The target is the iron-sulfur cluster assembly protein CyaY from Myxococcota: MERGRFAKLSSKALEHIDDWLGDLEHEDLDVDLAGDVLTLSFSDGGRFIINAHSAAGQIWMAANKDAWHFDYDEATDRWVASKNGDELMATVARTVGARLGQTITP

The starting binder is a nanobody, numbered sequentially along its chain: QVQLVESGGGLVQVGGSLRLSCVVSGSVFGLFIMGWYRQAPGKRREMVADIPIDGSAYYAGSVKGRFTISRDNAKKTSYLQMNNVKPEDTGVYYCRLIDGRLYWGQGTQVTVSS

Predicted starting complex, target first:
Amino acid sequence: MERGRFAKLSSKALEHIDDWLGDLEHEDLDVDLAGDVLTLSFSDGGRFIINAHSAAGQIWMAANKDAWHFDYDEATDRWVASKNGDELMATVARTVGARLGQTITP
Amino acid sequence: QVQLVESGGGLVQVGGSLRLSCVVSGSVFGLFIMGWYRQAPGKRREMVADIPIDGSAYYAGSVKGRFTISRDNAKKTSYLQMNNVKPEDTGVYYCRLIDGRLYWGQGTQVTVSS
Repeated sequence: MERGRFAKLSSKALEHIDDWLGDLEHEDLDVDLAGDVLTLSFSDGGRFIINAHSAAGQIWMAANKDAWHFDYDEATDRWVASKNGDELMATVARTVGARLGQTITP
Repeated sequence: QVQLVESGGGLVQVGGSLRLSCVVSGSVFGLFIMGWYRQAPGKRREMVADIPIDGSAYYAGSVKGRFTISRDNAKKTSYLQMNNVKPEDTGVYYCRLIDGRLYWGQGTQVTVSS
């Protein structure tokens, strides 16, 4: 993927997650997007990282002891991890929801 | 307050080996992604290798099969093992950390000579 196209697609995805989780206004979750790094901070001291990895052309996520490398799938307009087929938005919803003890939908 | 200190740079002959180390000091949350980047004179800084907390390392195509990144979480240290070095590997090597913020080391010079 061209650098400019990756930057546009990944920035859109990170901004969307920032807006979505920020709009929850959940007292136990703080969301901060700085450059290519989106940080989710939980009141228990835990953090999740979602970042745009331009060299790989991927969105990377680190949560708990796991990591995901999401590739953009042109056919579905989704970011999908090749290792297990996890989709970015669903993965964020599942991991954040589990951490907060509630169901969260994209 | 978070600091990254590289060591192990120097002069190495073509085809030789060198091991770089990066020690992280200060308060960290999880050392989520550790990496090595390099900059040759007159060139942009480029990714060499990145390794997330689960060990699923990613390499630049130019170093794949020759370099190995590893991490020791207990020592808050990452390593770059450089094997079969080439003249194009010459440059300043920077340690990088993503731990809520992005941090860089000061860099260590690697010079490959024939």

The site lies mostly on the target's strands, which supply Val37, Thr39, Arg47, Ile49, Asn51, His53, Trp60, Ala62, Asp66, Ala67 and His69. Helical Ala55 and Ala56 and the loop residue Lys65 complete it. The nanobody meets this surface with all three binding loops (CDR1, CDR2 and CDR3) and part of its framework, and every mutation below is in the nanobody. The structures are computed rather than measured, so each effect on binding is a prediction.

## G100S

How does G100S compare with the starting design? It probably binds about as well, and is not kept. In CDR3, Gly100 makes a backbone hydrogen bond to the target's Thr39. Serine gives up that bond and rests against the target's Arg47, an exchange that seems to come out even.

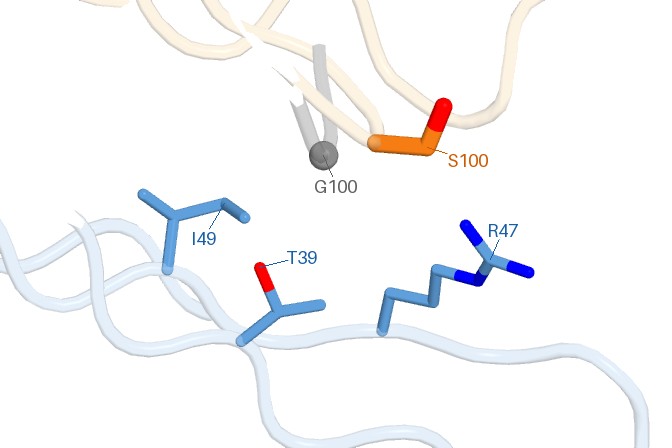
G100S near the target's Thr39, Arg47 and Ile49, with the old side chain gray, the new one orange and target residues blue. In every panel, a dashed line is a polar contact in that particular model; the discussion ignores those that don't recur across predictions.

## S56R

Does S56R make the binder stickier? No, it is predicted to be less sticky, and is set aside. Ser56 in CDR2 hydrogen-bonds to the target's His69, whereas arginine only grazes His69 and Lys83. The lost bond, and a positive charge brought near a lysine, may both count against it.

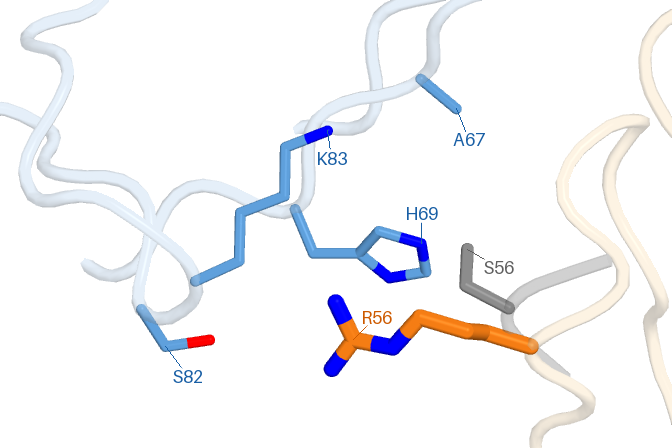
S56R with the target's Ala67, His69, Ser82 and Lys83.

## D50L

True or false: does D50L weaken binding? True, the predicted binding is far weaker. Asp50 in CDR2 hydrogen-bonds to the target's His53 and sits against both His53 and Trp60. Leucine is similar in size but has no polar group to offer the histidine, which may be the trouble. The variant finds no reliable placement on the target, so Asp50 stays.

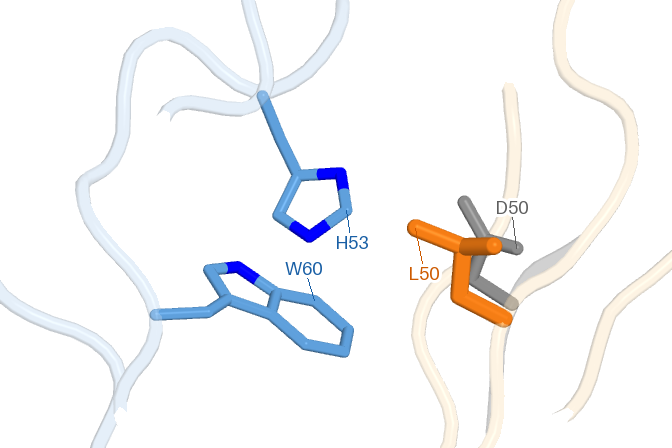
D50L with the target's His53 and Trp60.

## S56N/Y58H

Briefly, what does S56N/Y58H do to binding? It is predicted to impair it severely, and is dropped. The pair replaces the serine bonded to the target's His69 and the CDR2 tyrosine lying against its Ala56 and Trp60. Histidine offers a smaller, more polar ring to that patch. However, the modelled complex is too uncertain to show new contacts, and neither mutation can be blamed alone.

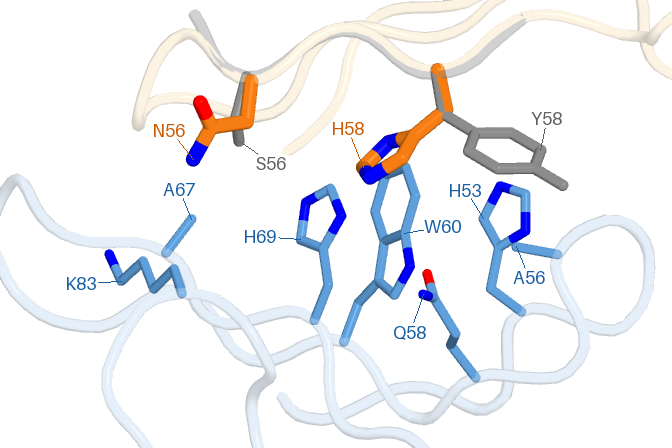
S56N/Y58H laid onto the earlier design's pose, with the target's His53, Ala56, Gln58, Trp60, Ala67, His69 and Lys83.

## S56Y/I98E

Is S56Y/I98E a help, a hindrance or neither? A major hindrance, by prediction, so it is not kept. Tyrosine puts a bulky ring where Ser56 bonds to the target's His69. In CDR3, glutamate puts a charge where Ile98 touches the target's nonpolar Val37. Either could be costly, and no dependable binding arrangement emerges.

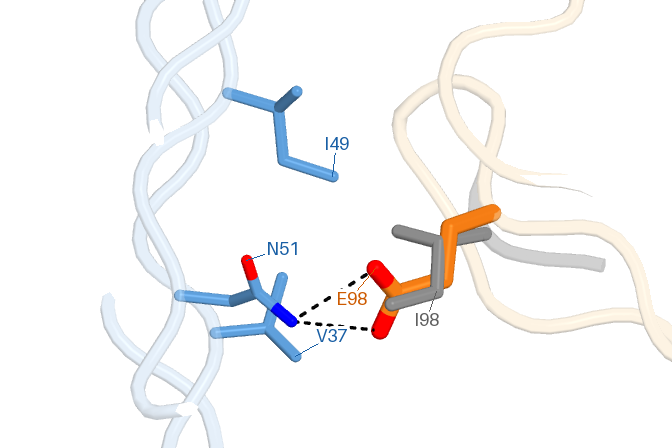
I98E with the target's Val37, Ile49 and Asn51.

## G100P

Does the G100P variant bind more tightly than the best design so far? Yes, it is predicted to, and it becomes the new best. Proline trades the glycine's backbone hydrogen bond to the target's Thr39 for close contact with that same residue. The binder's Ile33 also gains contact with the target's Ile49. Proline restricts the backbone as glycine and serine do not, so it may hold CDR3 in a shape that suits this surface.

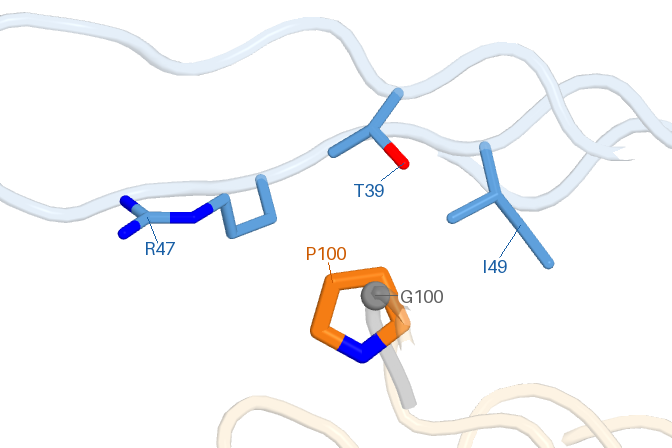
G100P with the target's Thr39, Arg47 and Ile49.

## F29D/G30D

How does F29D/G30D measure up against the best design so far? It probably outperforms it, and both mutations are carried forward with Pro100. In CDR1, Phe29 leans on the target's Arg47, while Gly30 has no steady partner. Afterwards Asp29 makes no lasting contact, but Asp30 forms a salt bridge with Arg47, as does the binder's existing Asp99.

Surrounding the arginine with negative charge plausibly explains the gain, even though the binder's Asp54 now lies near the like-charged Asp66 of the target. Neither mutation is tested separately, so the credit belongs to the pair.

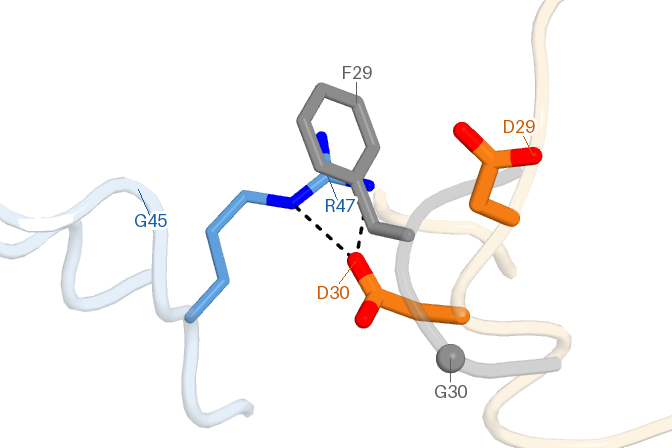
F29D/G30D with the target's Gly45 and Arg47.

## F32L

Is the binder stickier with F32L? No, it is expected to be much less sticky, and Phe32 stays. This CDR1 ring spans the target's Arg47, Phe48, Ile49 and Ala62, while leucine reaches only Ile49 and Ala62. The salt bridge to Arg47 also shifts from the binder's Asp30 to Asp29. The broad, flat ring appears to fill this patch, and perhaps position the arginine, in a way that a smaller nonpolar side chain cannot.

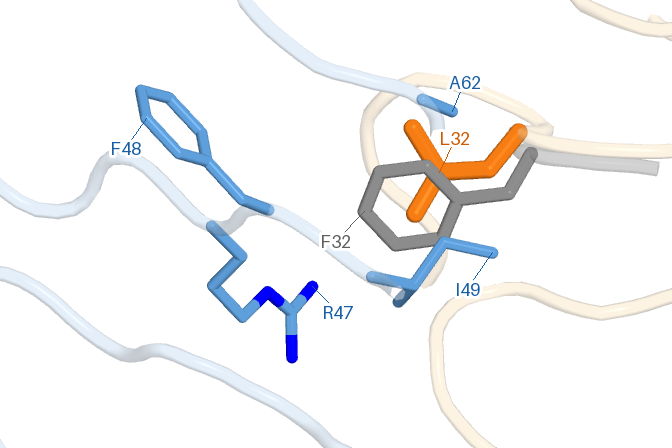
F32L with the target's Arg47, Phe48, Ile49 and Ala62.

## P52S

True or false: does P52S make a weaker binder? False, it is predicted to make a stronger one, which takes over as the best design so far. Pro52 in CDR2 rests against the target's Trp60 and Ala67. Serine gives up those contacts and hydrogen-bonds to the target's His69. A small, neutral hydroxyl that reaches the histidine seems worth more here than the proline ring.

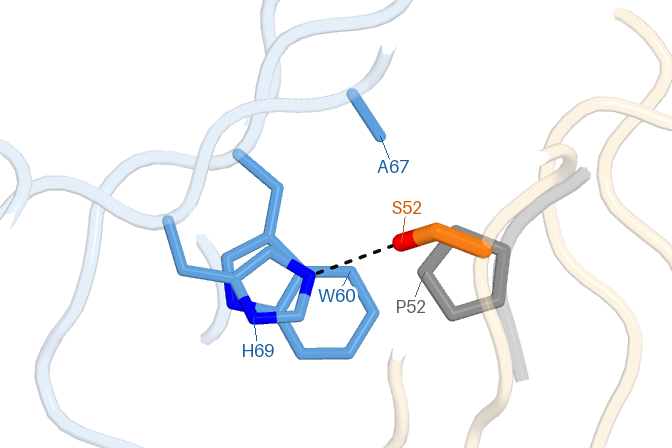
P52S with the target's Trp60, Ala67 and His69.

## D54I/Y58F

In short, how does D54I/Y58F affect binding? It sharply impairs the predicted binding, and is discarded. Asp54 in CDR2 touches the target's Ala67, and Tyr58 now covers its Ala55, Ala56 and Trp60. The mutations remove a charge and a hydroxyl, making the loop more hydrophobic. The variant has no trustworthy position on the target, and the cost of losing the tyrosine hydroxyl alone remains unknown.

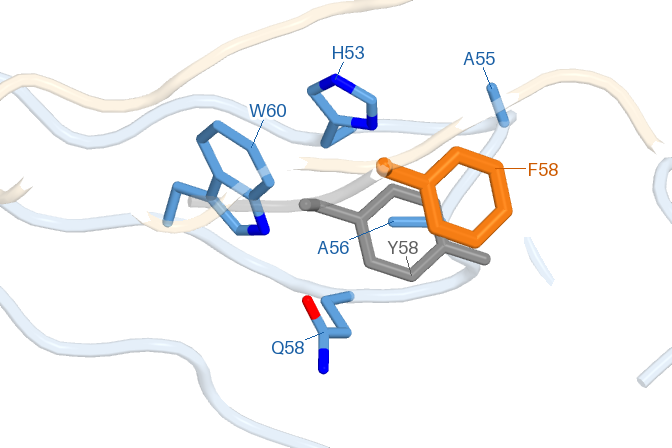
Y58F with the target's His53, Ala55, Ala56, Gln58 and Trp60.

## S52D

What is the verdict on S52D: help, hindrance or neither? A large predicted hindrance, so Ser52 remains. Aspartate keeps the hydrogen bond to the target's His69 and adds contact with its Trp60 and Ala67, so the contacts do not explain the loss. One possibility is that a charge is costly to bury here, in a loop that already carries Asp50 and Asp54. Neither proline nor serine pays that price.

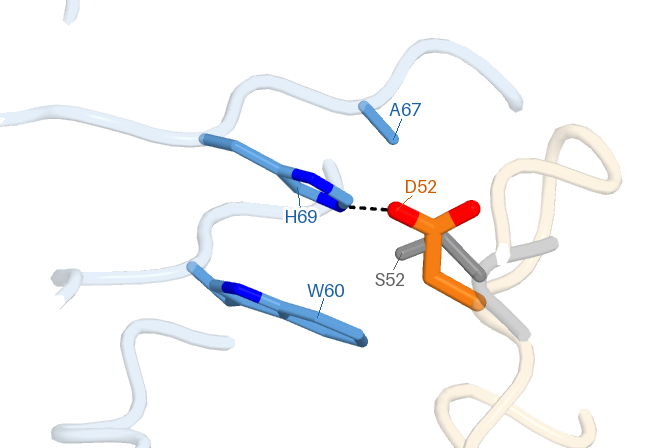
S52D with the target's Trp60, Ala67 and His69.

## D54S

Does the D54S variant hold the target more tightly than the best design so far? No, its computed binding is far weaker, and it is set aside. Serine only brushes the target's Ala67, which Asp54 sits against. New contacts from the binder's Ile33 to the target's Asn51, and from Ser52 to the target's Trp60, do not compensate. The loss is large for so modest a change in contacts. The aspartate may help shape CDR2 or complement the target's nearby Lys65.

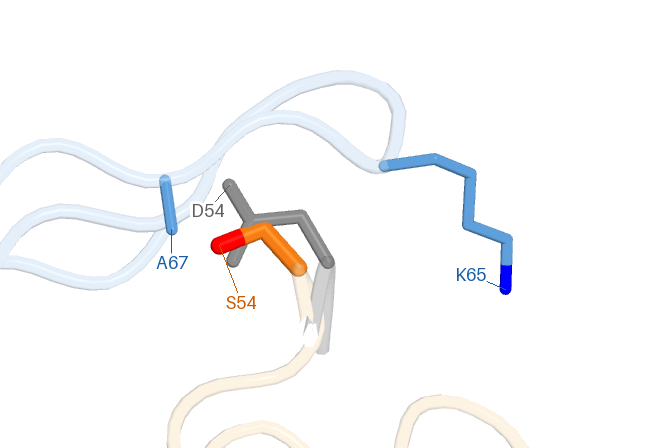
D54S with the target's Lys65 and Ala67.

## D50R/S56D

How does D50R/S56D fare against the best design so far? It probably falls far short, and is not kept. Arginine puts a long, positive side chain where Asp50 fits against the target's His53 and Trp60. Aspartate adds a charge at position 56, where serine by now only skims the target's Ala67 and His69. No convincing complex results. Losing Asp50 could be enough, given the leucine result, but the two effects are not separated.

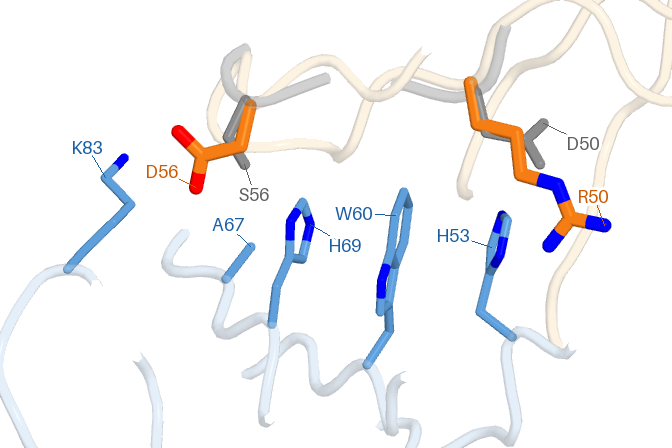
D50R/S56D laid onto the earlier design's pose, with the target's His53, Trp60, Ala67, His69 and Lys83.

## D50N

Does D50N make the binder stickier? No, it is predicted to be far less sticky, and is dropped. Asparagine has nearly the shape of aspartate and can form hydrogen bonds, yet the variant does not settle reliably on the target. This suggests that the negatively charged carboxylate itself matters beside the target's His53.

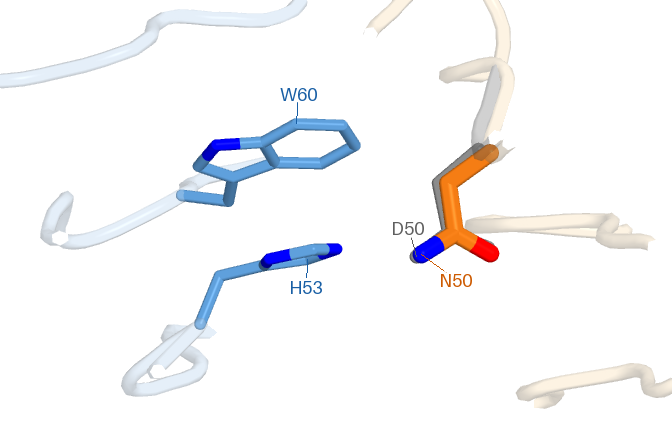
D50N with the target's His53 and Trp60.

## D54M

True or false: does D54M loosen the binder's hold? True, and by a wide margin in the prediction, so Asp54 stays. A long, nonpolar methionine might seem a fair partner for the target's Ala67, but its placement is left unresolved along with the rest of the interface. With both serine and methionine faring badly, the position appears to need aspartate's charge or geometry.

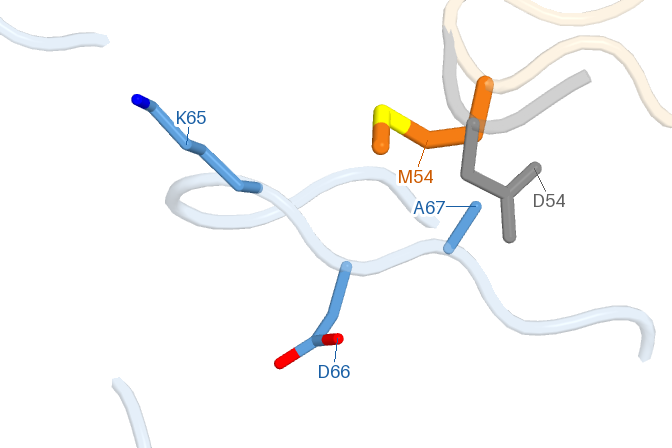
D54M with the target's Lys65, Asp66 and Ala67.

## D50S

Briefly, what does D50S mean for binding? It is expected to impair it, and is not carried forward. Serine keeps the hydrogen bond to the target's His53 and the contact with Trp60, but no longer nestles against the histidine. The binder's Ile33, Ser52 and Ile98 gain contacts with the target's Asn51, Trp60 and Val37 respectively, without making up the difference.

The loss is milder than with leucine or asparagine, perhaps because serine is small enough to fit while preserving the bond. It still lacks the charge, like those two replacements.

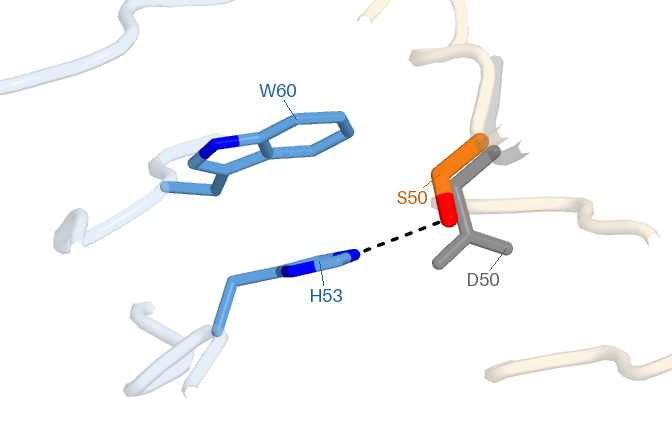
D50S with the target's His53 and Trp60.

## S56L/A57Q

Would S56L/A57Q help, hinder or do neither? It is predicted to hinder binding greatly, and is discarded. Leu56 presses against the target's His69, while its CDR2 neighbor Gln57 loses the faint touch that alanine has with that histidine. The binder's Ser52 loses its hydrogen bond to His69, and its Asp50 and framework Met47 lose contact with the target's Trp60 and Ala55 respectively.

New contacts from the binder's Ile33, Ser52 and Tyr58, to the target's Asn51, Trp60 and His53 in turn, do not offset this. The added bulk may push CDR2 out of position, though the mutations are only tested together.

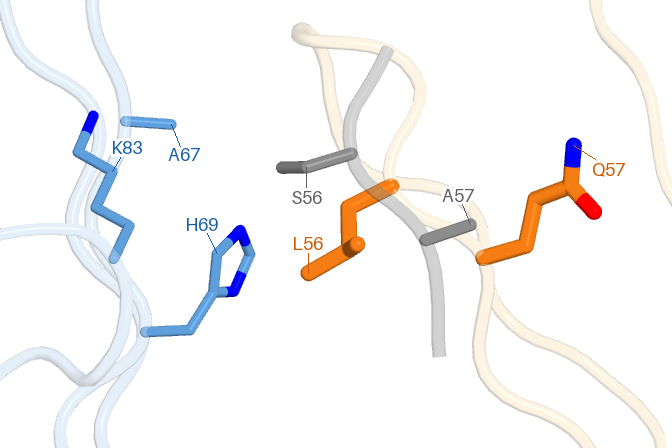
S56L/A57Q with the target's Ala67, His69 and Lys83.

## What the target wants

The best design overall carries F29D/G30D/P52S/G100P. It is predicted to bind far better than the starting design, with a confidently modelled interface.

Its sequence is: QVQLVESGGGLVQVGGSLRLSCVVSGSVDDLFIMGWYRQAPGKRREMVADISIDGSAYYAGSVKGRFTISRDNAKKTSYLQMNNVKPEDTGVYYCRLIDPRLYWGQGTQVTVSS

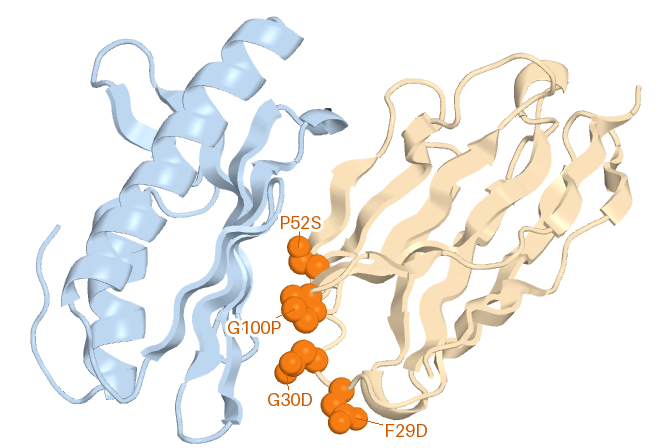
The whole final complex, with the target pale blue, the binder pale orange and side chains that differ from the start as orange spheres.

Around the target's Arg47, the predictions favor negative charge, supplied by the binder's Asp30 and Asp99, with Asp29 arriving alongside Asp30. They also favor an aromatic ring at binder position 32, covering the target's Arg47, Ile49 and Ala62, and proline at position 100 against the target's Thr39.

In CDR2, they favor aspartate at position 50 for the target's His53 and Trp60, a small neutral hydroxyl at 52 for His69, and aspartate at 54 beside Ala67. The binder's Tyr58 covers the target's Ala55, Ala56 and Trp60, and Ser56 stays small, although most changes at those two positions come in pairs. The binder's Ile33, Met47 and Ile53 add nonpolar contacts whose importance is untested.

The predictions argue against replacing Asp50 or Asp54, even with polar residues, and against swapping Phe32 for leucine, putting a negative charge at 52 or adding bulk around 56. Extra contacts alone are a poor guide on this surface, since several variants gain them and are still predicted to bind more weakly.